# Side-chain swaps in a minibinder against a SpoIIIAH-like protein

The starting design is a 63-residue minibinder whose two helices, joined by a long loop, sit against a helix and a strand of a SpoIIIAH-like family protein from Paenibacillus. All structures and binding effects here are computed, not measured.

Target: APADAVTAETGSGTDQTADASKPAKDNTKADKDTAAANTEKTPAKDDAAILDEVASQSVSASSLFTNYLYEREQKNLKDQNDLLALINDMDKTPAENATAKEQLSKLEEKESKITGIEEQLQQKYGEAIVKEEAGETYTVVVLSDKLDVKQAVGIVDLVMKELSVTQDKIRVQYVSQQ

Starting binder: SEEDYTEEELEELIELVRKIMNNRIFIDPNGGEGDGPYISREELKEYYEELKEILEKKKKKKQ

Predicted starting complex, target first:
């Protein structure tokens, strides 16, 4: 019952009950401790948070990979479209337009290298993702019940060569179907 | 297989294994749950020695 007169004096920026309130009056700033829990349909979660959330729910190892790959594709398409808009923005300087062109080329090149690695690994493991982390580090996750030394070294070698990074930038993980 | 690698490829792989032993690559068996088992230094050392044996055989065949 939101018609309670008492709530008018407690409206110091929170409306919670049922909490389907859509007044834009007091939910945005004061709700930092609920904002992460109130994220609708998690459309803006970063790659690591999406992966951790699916794994902790233990829904399915296969859907962990599928969900991550879908969300990354959507983000990459958005980033490509944003850069194309900057390339063609008449309100930007030619240097800013050129920077956007360079950024788009680098995005496409990295996307191609990452998907190429994933396709090779998927031939051996069925499911694989390469996720980019901060500091030019990469985490490779493969679907496997076990990973021996030759497999792990082979994954590291492949990623080093394709992404031109040193081995200390690479972490290898595996996820079992259990 | 490693027997099919060239001498140069084997030398590169041997150096990679040596670097991994010295710099400890984090390999988590359950999706990064922290203190999970890593590939042991002993397993890496065995692989390193295996690769060196393969390389030495190739060098002897070329004499």
């Amino acid at each position: 019952a939101p018609a309670d007169a008492v709530t008018a004096e407690t409206g110091s920026g929170t409306d919670q009950t049922a909490d389907a309130s859509k007044p834009a009056k007091d939910n945005t700033k004061a709700d930092k401790d609920t904002a992460a829990a109130n994220t609708e349909k998690t459309p803006a979660k970063d790659d690591a948070a999406i992966l951790d959330e699916v794994a902790s729910q233990s829904v399915s190892a296969s859907s962990l990979f599928t969900n991550y790959l879908y969300e990354r594709e959507q983000k990459n398409l958005k980033d490509q479209n944003d850069l194309l808009a900057l390339i063609n923005d008449m309100d930007k300087t030619p240097a800013e337009n050129a920077t956007a062109k360079e950024q788009l080329s680098k995005l496409e090149e990295k996307e191609s290298k990452i998907t190429g690695i994933e396709e090779q690994l998927q031939q051996k493991y069925g499911e694989a993702i390469v996720k980019e982390e901060a500091g030019e580090t990469y985490t490779v996750v493969v679907l496997s019940d076990k990973l021996d030394v030759k497999q792990a070294v082979g994954i590291v070698d492949l990623v080093m060569k394709e992404l031109s990074v040193t081995q200390d930038k690479i972490r290898v993980q595996y996820v079992s179907q259990q | 297989s490693e027997e099919d690698y060239t001498e140069e490829e084997l030398e590169e792989l041997i150096e990679l294994v040596r670097k991994i032993m010295n710099n400890r690559i984090f390999i988590d068996p359950n999706g990064g749950e922290g203190d999970g088992p890593y590939i042991s230094r002993e397993e890496l050392k065995e692989y390193y020695e295996e690769l060196k044996e393969i390389l030495e055989k190739k060098k002897k065949k070329k004499q």

On the binder's first helix, L16 rests against target V153, D157, M160 and Q167. On the second, L44 and Y47 cover target V149. Binder E12 and E50 form salt bridges with target K161 and K150, while the loop makes backbone hydrogen bonds to target V172 and Y174.

## L to R at position 13

This design outperforms the start in silico. The leucine, in the first helix, only grazes target V153. Arginine lies against it and forms a salt bridge with target D157, so its greasy stem and charged tip both seem useful. R13 is carried forward.

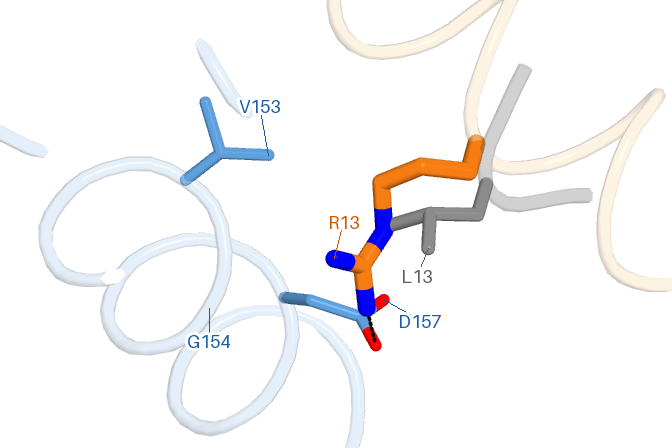
L to R at position 13, with the old side chain gray, the new one orange, and target V153, G154 and D157 blue. These views use one predicted model apiece and draw its polar contacts as dashes; the text goes by what most predictions agree on, which may be fewer bonds.

## N to E at position 30, L to N at position 44

The pair ranks worse than the running best. Loop position 30 loses a faint contact with target R171, and N44 hardly reaches target V149, which leucine covered. Lost hydrophobic packing is a likely cause, though the swaps are not separated.

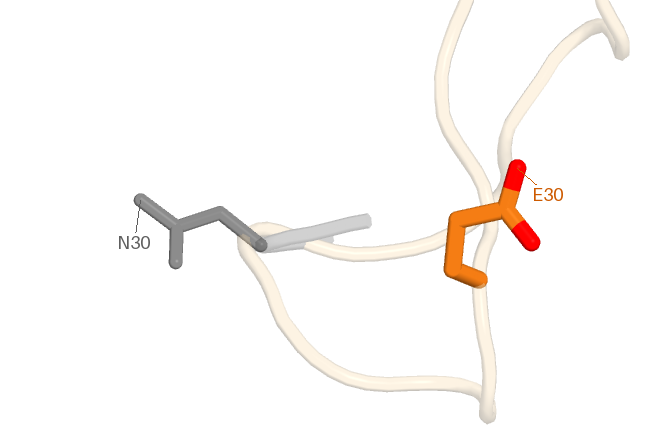
N to E at position 30, old binder overlaid on the new pose, with no target residue close enough to draw.

## E to M at position 2, G to L at position 36

This design scores below the running best. Neither new loop residue holds a target contact, whereas E2 brushed target K150. Binder R13 also comes off target V153. The added hydrophobic side chains apparently find nothing to cover in this pose.

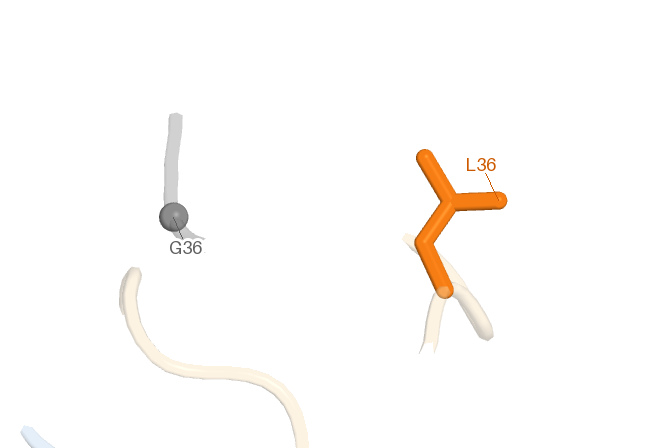
G to L at position 36, old binder overlaid on the new pose, with no target residue within drawing range.

## E to N at position 12, R to L at position 13

Together these underperform the running best in silico. The first helix gives up its salt bridges to target K161 and D157, and binder I20 leaves target V153. Reverting position 13 undoes the earlier gain, which could explain the drop.

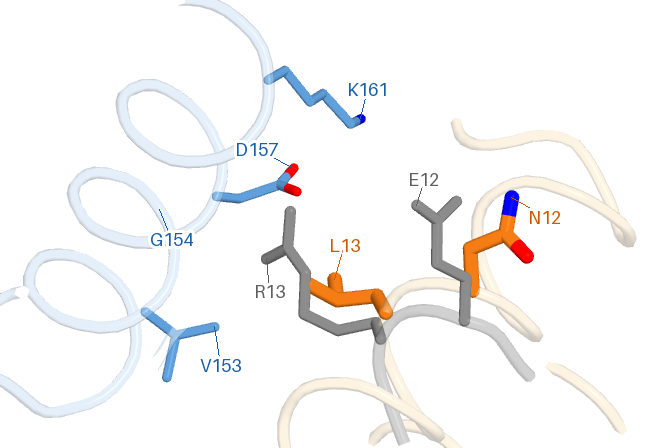
R to L at position 13 and E to N at position 12, with target V153, G154, D157 and K161.

## E to G at position 33, G to L at position 36

This design ranks better and becomes the running best. Neither loop position had a lasting target contact, but the pose shifts and L36 now nestles against target A152 and V172. Binder D35 and Y38 hydrogen-bond to the backbone of target V172, and Y38 also meets target L147.

The same leucine found no partner alongside M2. Perhaps glycine at 33, itself still off the target, lets the loop bend into place.

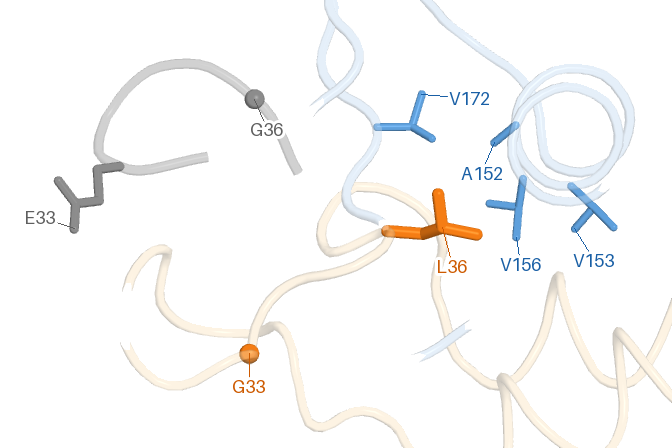
G to L at position 36 and E to G at position 33, old binder overlaid on the new pose, with target A152, V153, V156 and V172.

## L to D at position 44, Y to A at position 47

The result scores far below the running best. Y47 spanned target V149, K150 and V153, while alanine reaches only K150. D44 still touches V149 and hydrogen-bonds to its backbone, but the pose moves and binder D35 loses its bond to target V172. New contacts elsewhere apparently cannot replace the second helix's hydrophobic cover.

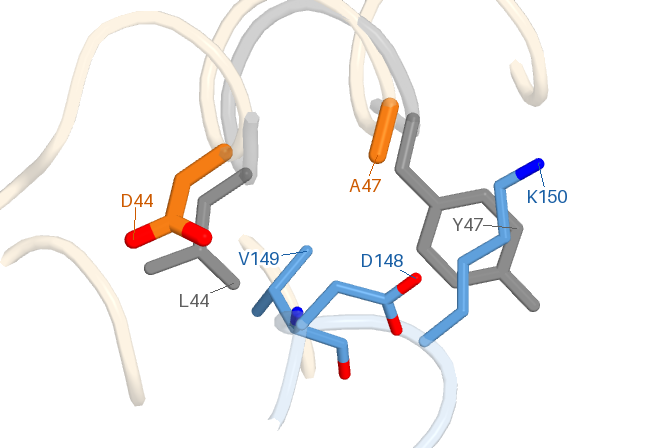
Y to A at position 47 and L to D at position 44, old binder overlaid on the new pose, with target D148, V149 and K150.

## L to S at position 36, E to L at position 43

The combination is predicted to be harmful. L43, in the second helix, sits more firmly on target V149 than glutamate did. However, S36 abandons target A152 and V172 and merely skims Y174. The pose shifts and the loop's hydrogen bonds to V172 disappear, probably outweighing the new contact.

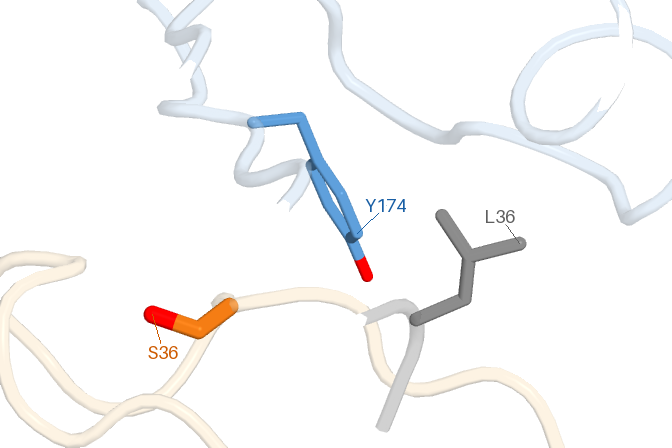
L to S at position 36, old binder overlaid on the new pose, with target Y174.

## L to H at position 16, K to I at position 19

This design ranks far worse than the running best. L16 sat centrally in the interface and K19 lay against target Q167; now the binder cannot be placed reliably. Polar histidine may suit the patch around target V153 and M160 poorly, but there are no dependable contacts to check.

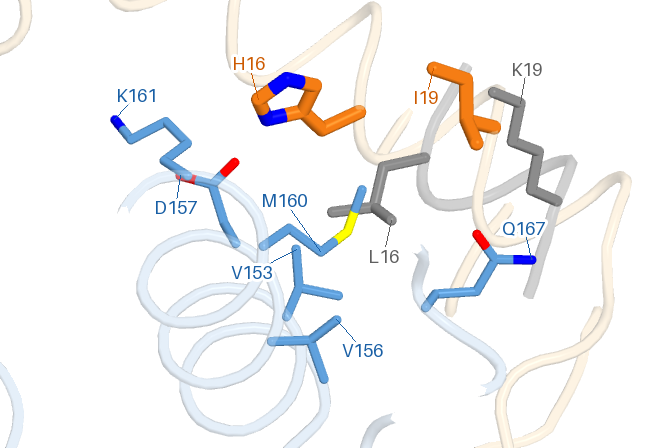
L to H at position 16 and K to I at position 19, with target V153, V156, D157, M160, K161 and Q167.

## E to L at position 50

The swap underperforms the running best in silico. Leucine cannot keep the second helix's salt bridge to target K150 and finds no other partner. Two loop hydrogen bonds to target V172 also go, suggesting that the charge pair helps position the binder.

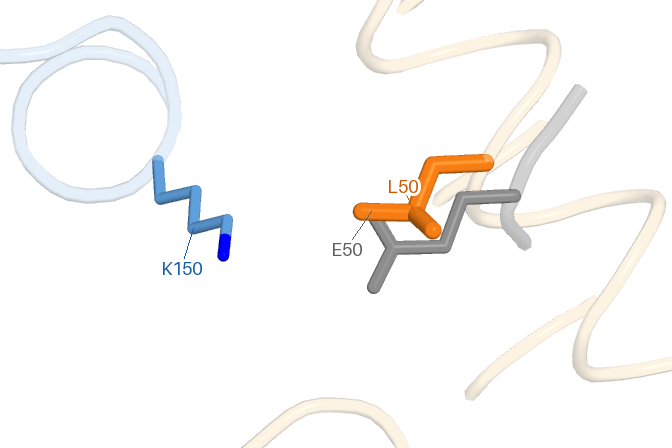
E to L at position 50, with target K150.

## F to L at position 26, I to H at position 39

This pair of loop swaps scores below the running best. F26 has no stable contact in that design, and L26 adds only glancing ones. H39 loses isoleucine's hold on target D148 and V149. The pose shifts and binder L36 leaves target A152, so the loop seems less well seated.

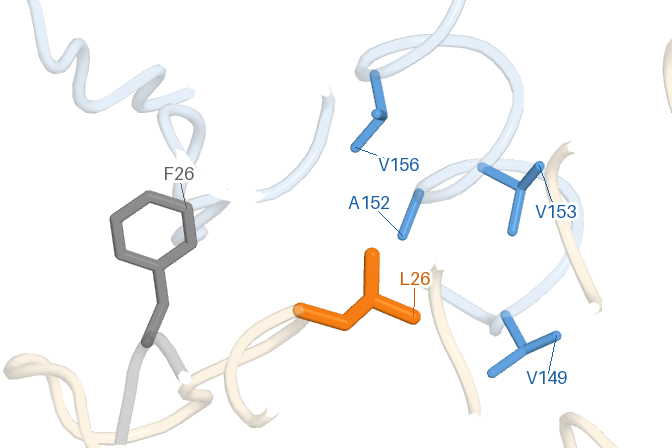
F to L at position 26, old binder overlaid on the new pose, with target V149, A152, V153 and V156.

## E to S at position 2, E to I at position 50

These swaps are jointly predicted to be harmful. In the running best, both glutamates form salt bridges with target K150. S2 only grazes it and I50 has no lasting contact, again suggesting that this lysine favors an acidic partner.

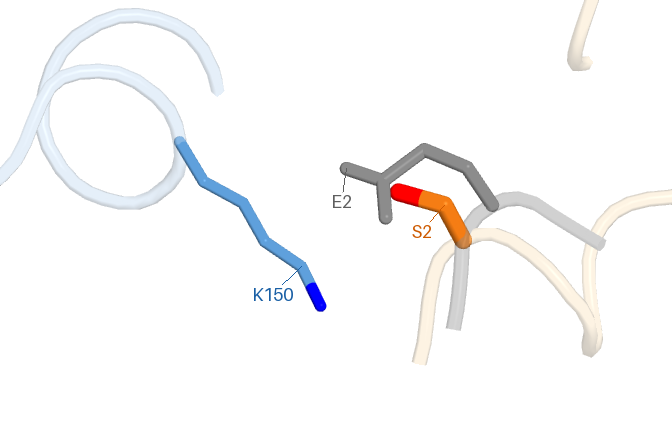
E to S at position 2, with target K150.

## L to M at position 16

The design scores far below the running best. Methionine keeps contact with target V153, D157 and M160, trading Q167 for V156. That hardly explains so large a drop; leucine's branched, less flexible shape may fit better.

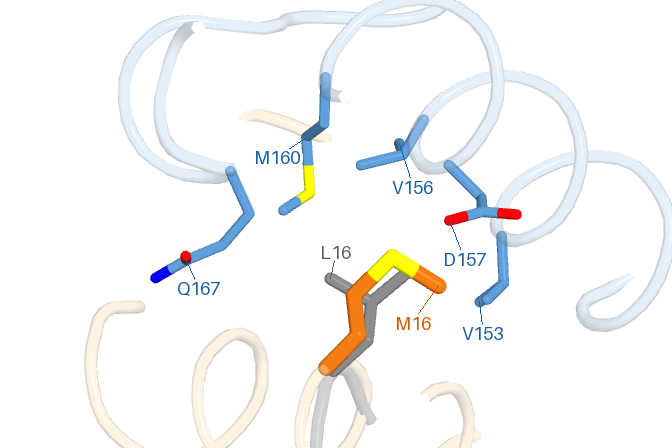
L to M at position 16, with target V153, V156, D157, M160 and Q167.

## E to A at position 12

This swap is predicted to be harmless, ranking about level with the running best. The salt bridge to target K161 vanishes, so it seems to contribute little, as is common for charge pairs exposed to water. The running best keeps E12.

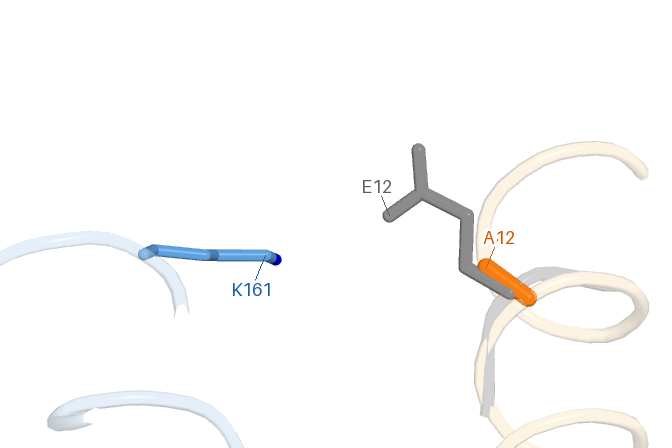
E to A at position 12, with target K161.

## G to K at position 34, E to L at position 43

The pair ranks worse than the running best. L43 again settles on target V149, while K34 loses glycine's slight contact with target R171. In the shifted pose, binder D35 loses its bond to target V172 and L36 slips off that residue. The loop may need glycine's flexibility, but L43 could also be responsible.

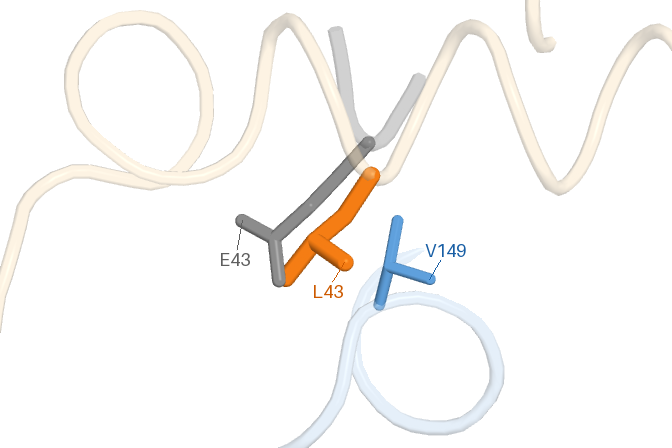
E to L at position 43, with target V149.

## I to Y at position 20, E to G at position 43

This design underperforms the running best by a wide margin in silico, and no trustworthy pose emerges. I20, in the first helix, lay against target V153 and Q167, while E43 scarcely touched target V149. Tyrosine may be too bulky, or glycine may destabilize the second helix.

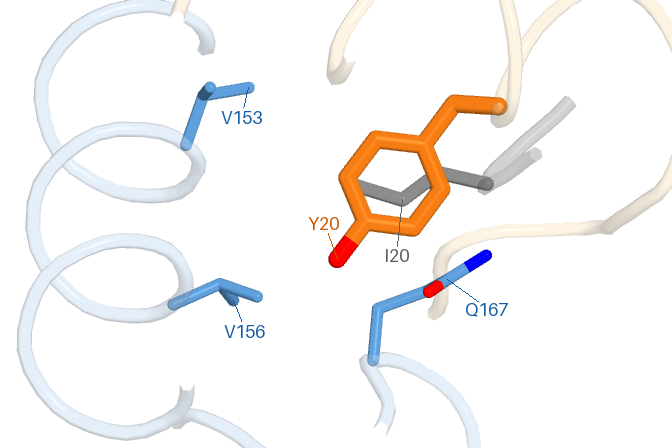
I to Y at position 20, with target V153, V156 and Q167.

## K to E at position 19, D to Q at position 35

This design scores above the running best, and both swaps are kept. E19 rests on target Q167 as lysine did. Q35 retains the backbone pairing with target V172 and adds hydrogen bonds to target Q167 and to the backbones of Q167 and I170. Binder N23 also bonds to Q167, while I20 leaves it. Glutamine's longer reach and donor amide plausibly help, though E19 may contribute.

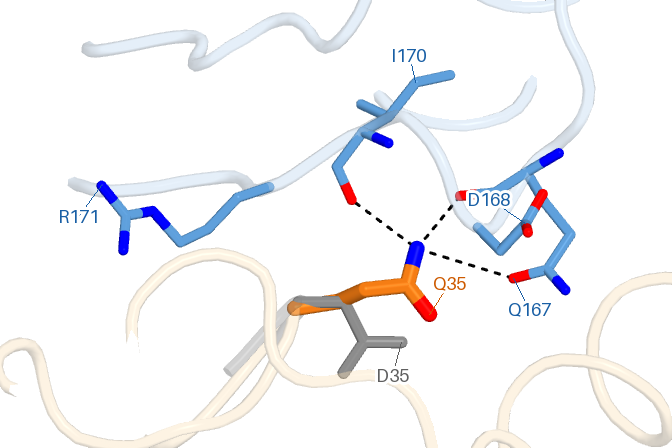
D to Q at position 35, with target Q167, D168, I170 and R171.

## The overall best design

The best design carries R13, E19, G33, Q35 and L36. It ranks far better than the start, and its interface is confidently predicted.

Final binder: SEEDYTEEELEERIELVREIMNNRIFIDPNGGGGQLPYISREELKEYYEELKEILEKKKKKKQ

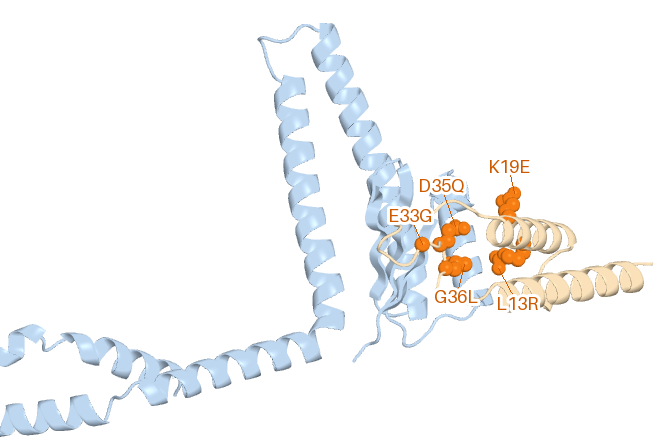
The final complex, target pale blue and binder pale orange, with side chains that differ from the start as orange spheres.

## What this target wants

The predictions favor hydrophobic cover over target V149 and V153, supplied by binder L16, I20, I39, L44 and Y47. The evidence is clearest for leucine at 16, where even methionine is costly; the others change only in paired swaps. Around this core, they favor arginine at 13 for target D157 and an acid at 50 for target K150, while the acid at 12 looks optional.

Along the target strand, the preferred loop combines glycines at 33 and 34, a hydrogen-bonding glutamine at 35, leucine at 36 and tyrosine at 38. The predictions argue against making the core polar, resizing its side chains, or gaining a hydrophobic contact at the expense of the loop's hydrogen bonds to target V172.